The target was Response regulatory domain-containing protein, from Jannaschia.

Target sequence: MIRPEPIVLVVGQCFETKNDYDMARKTLSREGIEMLRAADQHGAALRICEADPAVVLIDLTLKDGSPLAVADFCNYRRPDTRVILLRGGNLMADGSLFAHVGNAAALVSDQIPTGDLMALVAFHAGRRLTPA

Starting binder: SDAGLSYPEQPVAAKERIDALDRQIEEARAAGDEELARRLEARLKREIFKLVLVLKIMHAVKRGDEAEVRSLERELAQ

Predicted complex (target, then binder):
């Protein structure tokens, strides 16, 4: 079976401006990577099931949701998908963040430049843990 | 039904049901049975949201937020 282009799912805001979002989408498109967006945990869960993304980028400031629940959902449903957690300005990292996500590839500050973030995302999209 | 399962066991059972529903939907579409496919897709959506709720409950338990646990458990029982 030939898989279509790798998909990156962005959950929550993740980007401060529409321009940053559009630049991120174009950057991934040049790498042959499609970018999808989900606004909340329910949309994210549906997209994870429907699209089988290579990477899920989750904004930890996701309101009224549980970004860690989305990450855990991904681990149960799509264990080969790489999860990147985008941490807000308030540092909430303790060891428990990684204990909740079996496939967590990274925990990244939201202060990272968009270009660097997208390079990391593209790297993981090309290296997803698909059995040979 | 997940009655009698601990919270760590419930996500595994739900994942298995979701996987089975995916296969059933593929079979229904291959057979051209669009009504069955739509019914199975509705059930799949409910199972997906149920798993999200269970995972939210597990995180609320770890935080010790008993009021949130009770609220989410009421939602799950619907």
């Amino acid at each position: 079976m030939i898989r279509p282009e790798p998909i990156v799912l962005v959950v929550g805001q993740c980007f401060e401006t529409k321009n940053d979002y559009d630049m991120a989408r174009k950057t991934l498109s040049r790498e042959g990577i499609e970018m999808l967006r989900a606004a909340d945990q329910h949309g994210a869960a549906l997209r994870i099931c429907e699209a089988d993304p290579a990477v899920v980028l989750i904004d930890l400031t996701l309101k009224d949701g549980s970004p860690l629940a989305v990450a855990d959902f991904c681990n149960y449903r799509r264990p080969d998908t790489r999860v990147i957690l985008l941490r807000g300005g308030n540092l909430m990292a303790d060891g428990s963040l990684f204990a909740h996500v079996g496939n967590a590839a990274a925990l990244v500050s939201d202060q990272i430049p968009t270009g660097d973030l997208m390079a990391l995302v593209a790297f993981h999209a090309g290296r997803r843990l698909t059995p040979a | 039904s997940d009655a009698g399962l601990s919270y760590p066991e419930q996500p595994v059972a739900a994942k298995e049901r979701i996987d089975a529903l995916d296969r059933q939907i593929e079979e229904a579409r291959a057979a051209g049975d669009e009504e069955l496919a739509r019914r199975l897709e509705a059930r799949l959506k409910r199972e997906i949201f149920k798993l999200v709720l269970v995972l939210k409950i597990m995180h609320a338990v770890k935080r010790g937020d008993e009021a949130e646990v009770r609220s989410l458990e009421r939602e799950l029982a619907q």

All structures and binding outcomes here were predicted by computer, not measured in the lab.

## Variant 1: K56M

K56, on the binder's second helix, lay against target S66. Summary for K56M: a predicted improvement, and the new baseline. Methionine kept S66 and reached target Q41 and A69, while binder H59 gained a hydrogen bond to target H100. An uncharged, flexible chain probably suited this patch better than lysine.

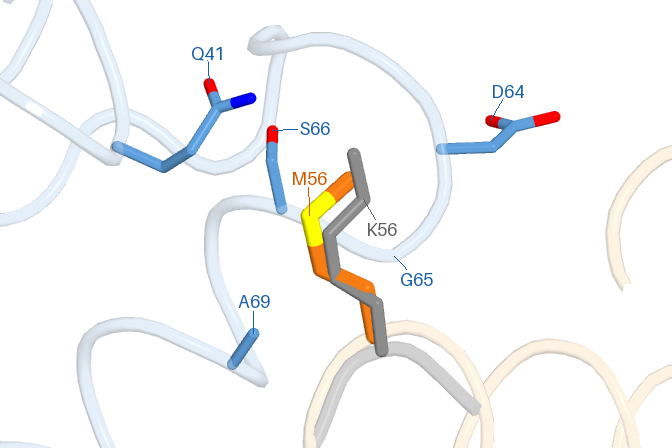
K56M near target Q41, S66 and A69, with the old side chain gray, the new one orange and target residues blue. Dashes in these pictures mark polar contacts in a single prediction; some don't hold up in repeat predictions, and the text doesn't count them.

## Variant 2: K15I

K15, on the binder's first helix, rested on target Y76. The binder with K15I was expected to bind more avidly than the baseline, and replaced it. Isoleucine touched both Y76 and target R77, plausibly offering a nonpolar surface to the ring while removing a positive charge near the arginine.

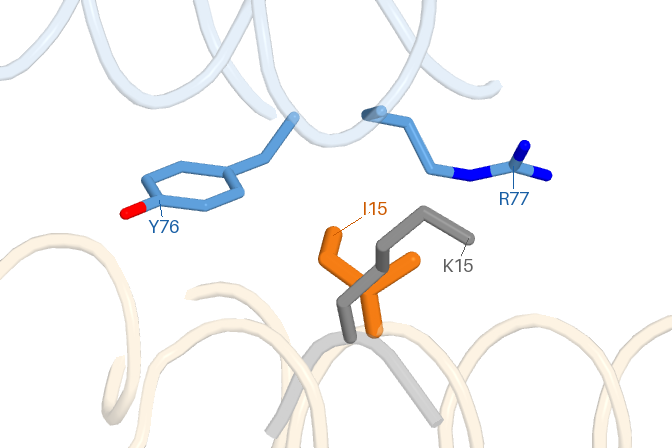
K15I beside target Y76 and R77.

## Variant 3: D19Q/M56T

Binder D19 formed a salt bridge with target R77, and M56 touched target Q41 and A69. With D19Q/M56T in place, the binder was predicted to fall far short of the baseline. Q19 had no lasting contact, while T56 traded A69 for target S66 and hydrogen-bonded to Q41. Either substitution, or both, could have been responsible.

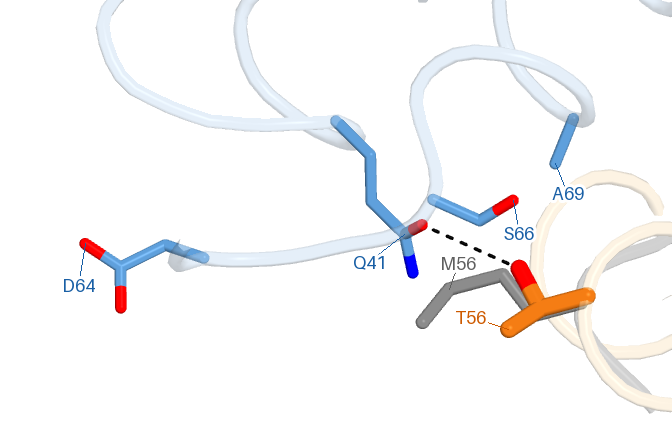
M56T near target Q41, S66 and A69.

## Variant 4: L55F

L55, on the binder's second helix, sat among target A69, D72, F73 and Y76. L55F was worth a look because it left predicted binding about the same; leucine stayed. Phenylalanine met the same residues, suggesting room for a larger hydrophobic group but no reward for it.

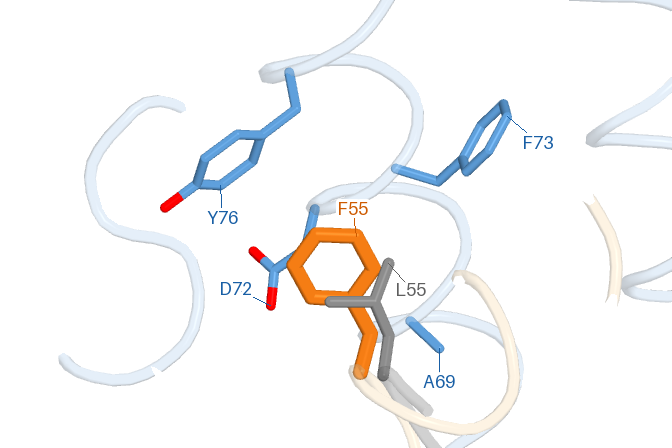
L55F among target A69, D72, F73 and Y76.

## Variant 5: L55N

Asparagine next replaced the same leucine, against target A69, D72, F73 and Y76. L55N modified the binder, and its predicted affinity fell sharply. The complex could not be modelled reliably. A polar amide was probably a poor replacement for leucine against this largely nonpolar surface.

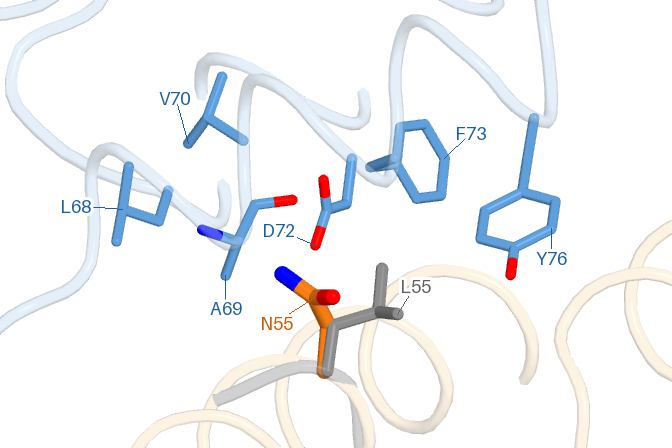
L55N, overlaid on the baseline's pose, near target A69, D72, F73 and Y76.

## Variant 6: P11K/F49Y

Binder P11, in the first helix, touched target Y76; F49, in the second, touched target H42 and L46. Summary for P11K/F49Y: a predicted improvement, with both carried forward. K11 made no stable contact, and Y49 kept only H42.

Nearby, binder D19 exchanged its salt bridge with target R77 for a hydrogen bond to Y76. Binder L51 reached Y76 and H59 reached target S66, while I15 left R77 and I48 left target A45. This resettling may explain the gain, but neither substitution could be credited alone.

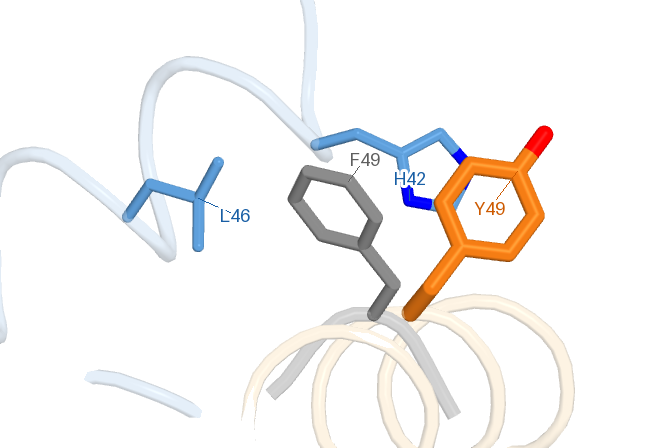
F49Y beside target H42 and L46.

## Variant 7: I15L/L55E

Binder I15 lay on target Y76, and L55 on target A69, D72 and F73. With I15L/L55E in place, the modelled binder badly underperformed the baseline, and no dependable binding arrangement emerged. Given L55N, the likelier cause was glutamate, a negative charge between nonpolar residues and acidic D72, though I15L was not tested alone.

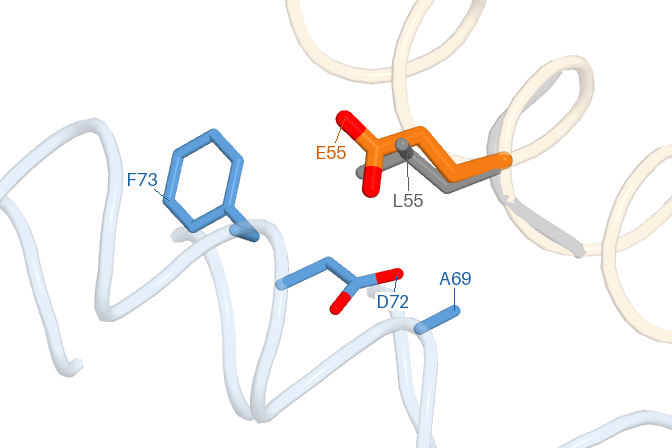
L55E, overlaid on the baseline's pose, near target A69, D72 and F73.

## Variant 8: I15R/M56A

Binder I15 contacted target Y76, and M56 contacted target Q41 and A69. The binder with I15R/M56A was expected to bind about as avidly as the baseline, which was retained. R15 lay against Y76 and added a backbone hydrogen bond with it, while A56 only grazed its patch. Binder I18 and V52 picked up target Y76 and F73, respectively, so gains may have offset the loss of methionine.

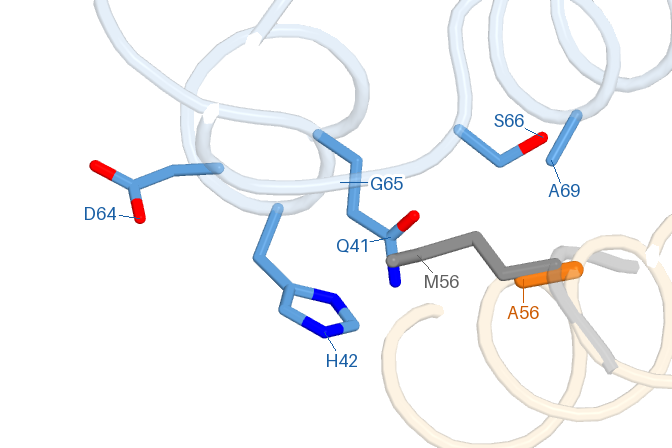
M56A near target Q41, S66 and A69.

## Variant 9: L51Q

L51, on the binder's second helix, leaned on target F73 and Y76. L51Q merited attention because it severely impaired predicted binding. Glutamine kept only F73, and the return of binder D19's salt bridge to target R77 did not compensate. Burying a polar amide against the aromatic patch was probably costly.

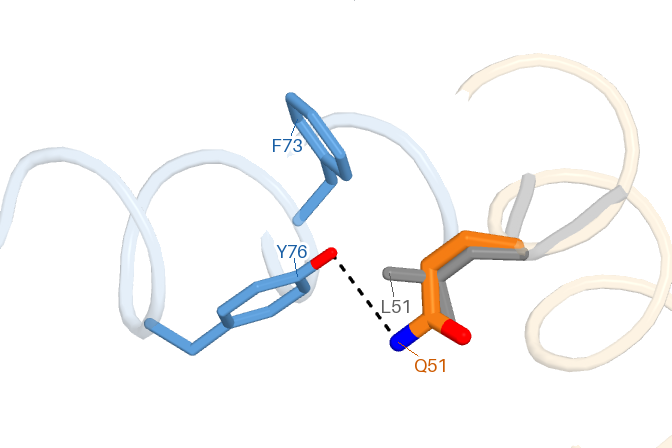
L51Q beside target F73 and Y76.

## Variant 10: R63Y

R63, on the binder's second helix, only brushed target S66. The binder was altered by R63Y, and its predicted affinity held steady, so arginine stayed. Tyrosine hydrogen-bonded to target S96, but such a peripheral bond may gain little over bonding to water.

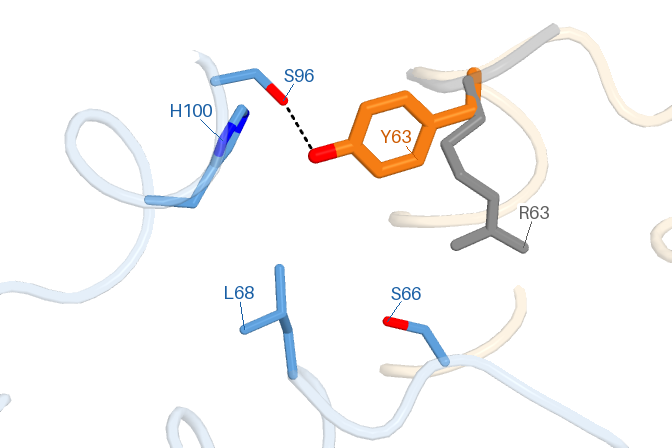
R63Y near target S66, L68, S96 and H100.

## Variant 11: D19K

D19, on the binder's first helix, hydrogen-bonded to target Y76. Summary for D19K: a predicted setback. Lysine found no lasting partner. Losing the bond and placing a positive charge near target R77 were both plausible causes.

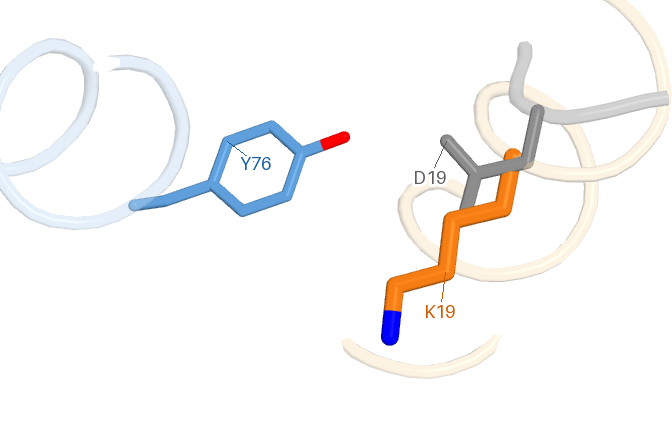
D19K beside target Y76.

## Variant 12: V52L

V52, on the binder's second helix, sat against target Q41 and H42. The binder with V52L was expected to bind less avidly than the baseline. Leucine kept both and reached target A69, but binder L53 lost H42. The extra bulk may have disturbed a close fit.

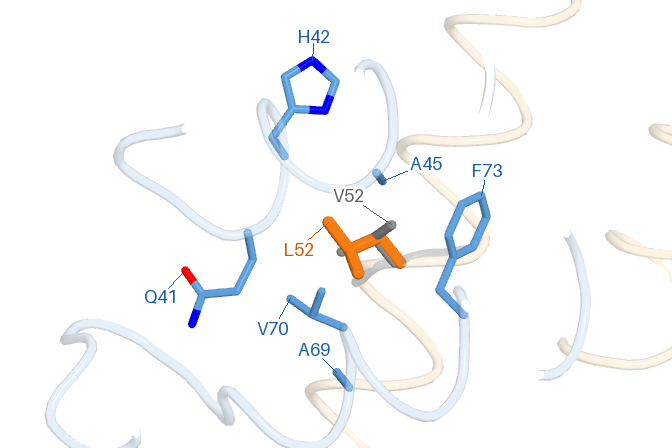
V52L among target Q41, H42, A69 and F73.

## Variant 13: K45R/L51Q

On the binder's second helix, K45 touched target L46, and L51 touched target F73 and Y76. With K45R/L51Q in place, the binder was predicted to trail the baseline by a wide margin. R45 kept L46 and added a salt bridge to target E50, while Q51 again held only F73. Since L51Q alone was also very damaging, it probably dominated.

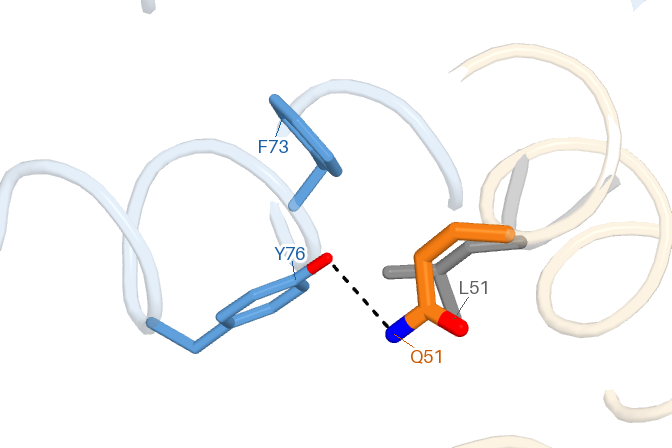
L51Q, in the paired variant, beside target F73 and Y76.

## Variant 14: E75D

E75, on the binder's third helix, skimmed target H42. E75D was worth noting because it hardly moved predicted binding; it was not kept. The shorter aspartate had no persistent contact, suggesting that this position contributed little.

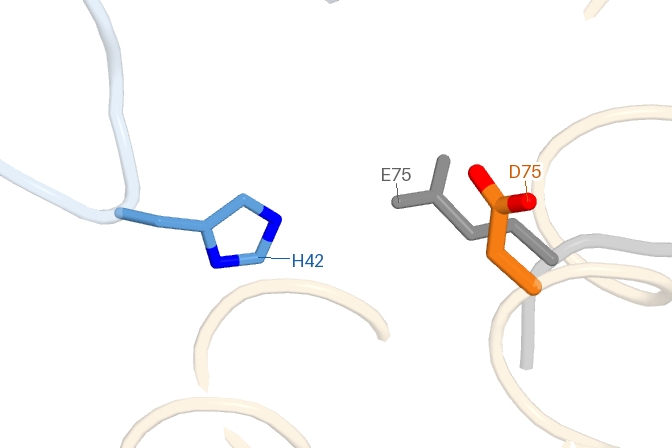
E75D near target H42.

## Variant 15: L53T

L53, on the binder's second helix, rested against target H42. Modified by L53T, the binder held about the same computed affinity, and leucine was retained. Threonine hydrogen-bonded to H42, while binder V52 gained target F73 and M56 lost target A69. These exchanges apparently balanced.

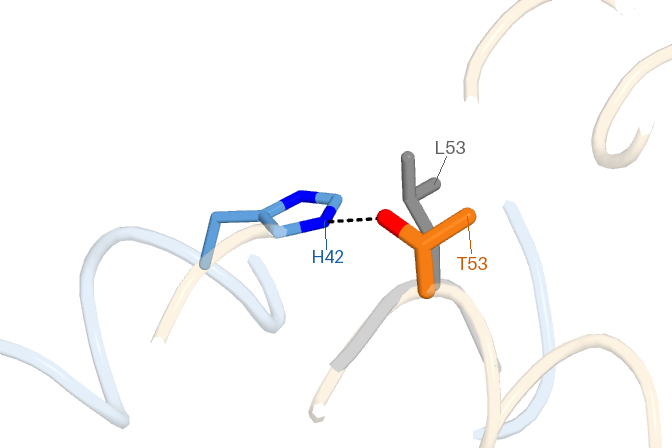
L53T beside target H42.

## Variant 16: R63E

This substitution reversed the charge of binder R63, which scarcely reached target S66. Summary for R63E: a neutral change in the prediction, not carried forward. Glutamate made the same faint contact, so charge seemed unimportant there.

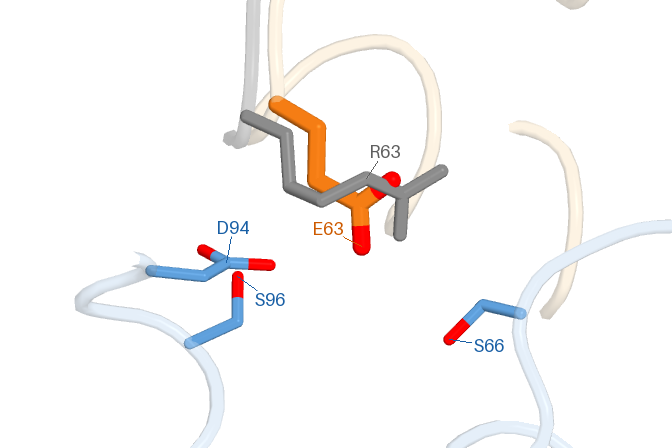
R63E near target S66, D94 and S96.

## Variant 17: L51G

Glycine removed the side chain of binder L51, which lay on target F73 and Y76. The binder with L51G was expected to bind less avidly than the baseline. G51 had no stable contact and binder D19 lost its bond to Y76, although binder K11 engaged Y76 and I15 reached F73. The loss was smaller than with L51Q, perhaps because neighbors could partly make up for a gap but not for a buried amide.

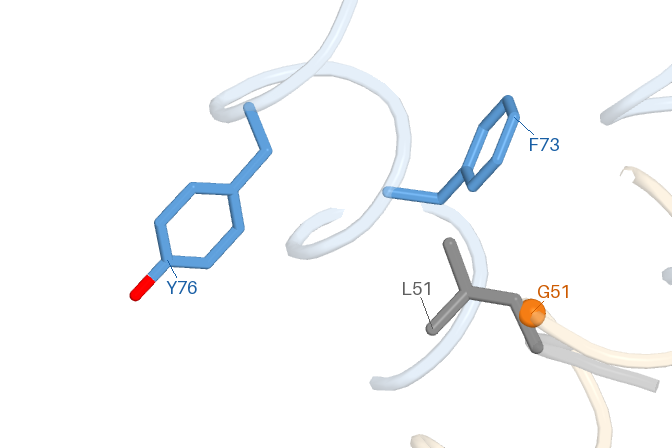
L51G beside target F73 and Y76.

## The resulting design and what the target wants

The best design carried P11K/K15I/F49Y/K56M. It was predicted to bind far better than the starting binder, with a confidently modelled interface.

Final binder: SDAGLSYPEQKVAAIERIDALDRQIEEARAAGDEELARRLEARLKREIYKLVLVLMIMHAVKRGDEAEVRSLERELAQ

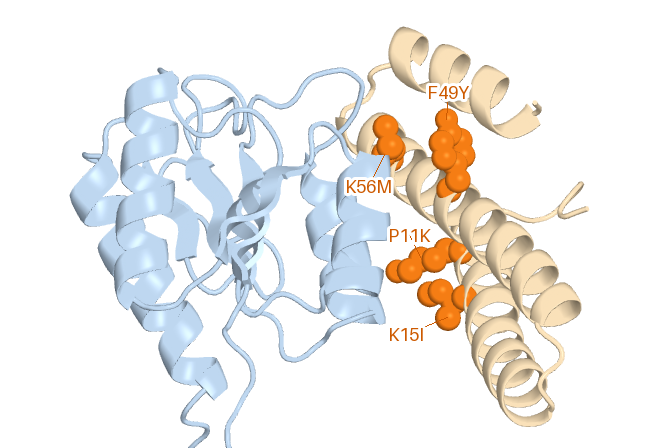
The final complex, with the target pale blue, the binder pale orange and the side chains changed by P11K/K15I/F49Y/K56M as orange spheres.

Above all, the predictions favored hydrophobic side chains at binder positions 51 and 55, covering target A69, F73 and Y76. Leucine served at both, and phenylalanine was tolerated at 55. Around this core, they preferred isoleucine to lysine at 15, methionine to lysine at 56, compact valine to leucine at 52, and aspartate to lysine at 19. Binder Y49, against target H42, was supported only together with K11.

The final interface also included a salt bridge from binder D22 to target R77, binder I48 against target F73, and a hydrogen bond from binder H59 to target D72, though none of these positions was varied.

The predictions argued against polar or charged residues at binder positions 51 and 55, an empty site at 51, extra bulk at 52 and a positive charge at 19. New hydrogen bonds from 53 and 63 brought no predicted gain, and a salt bridge from 45 did not rescue a polar substitution in the core.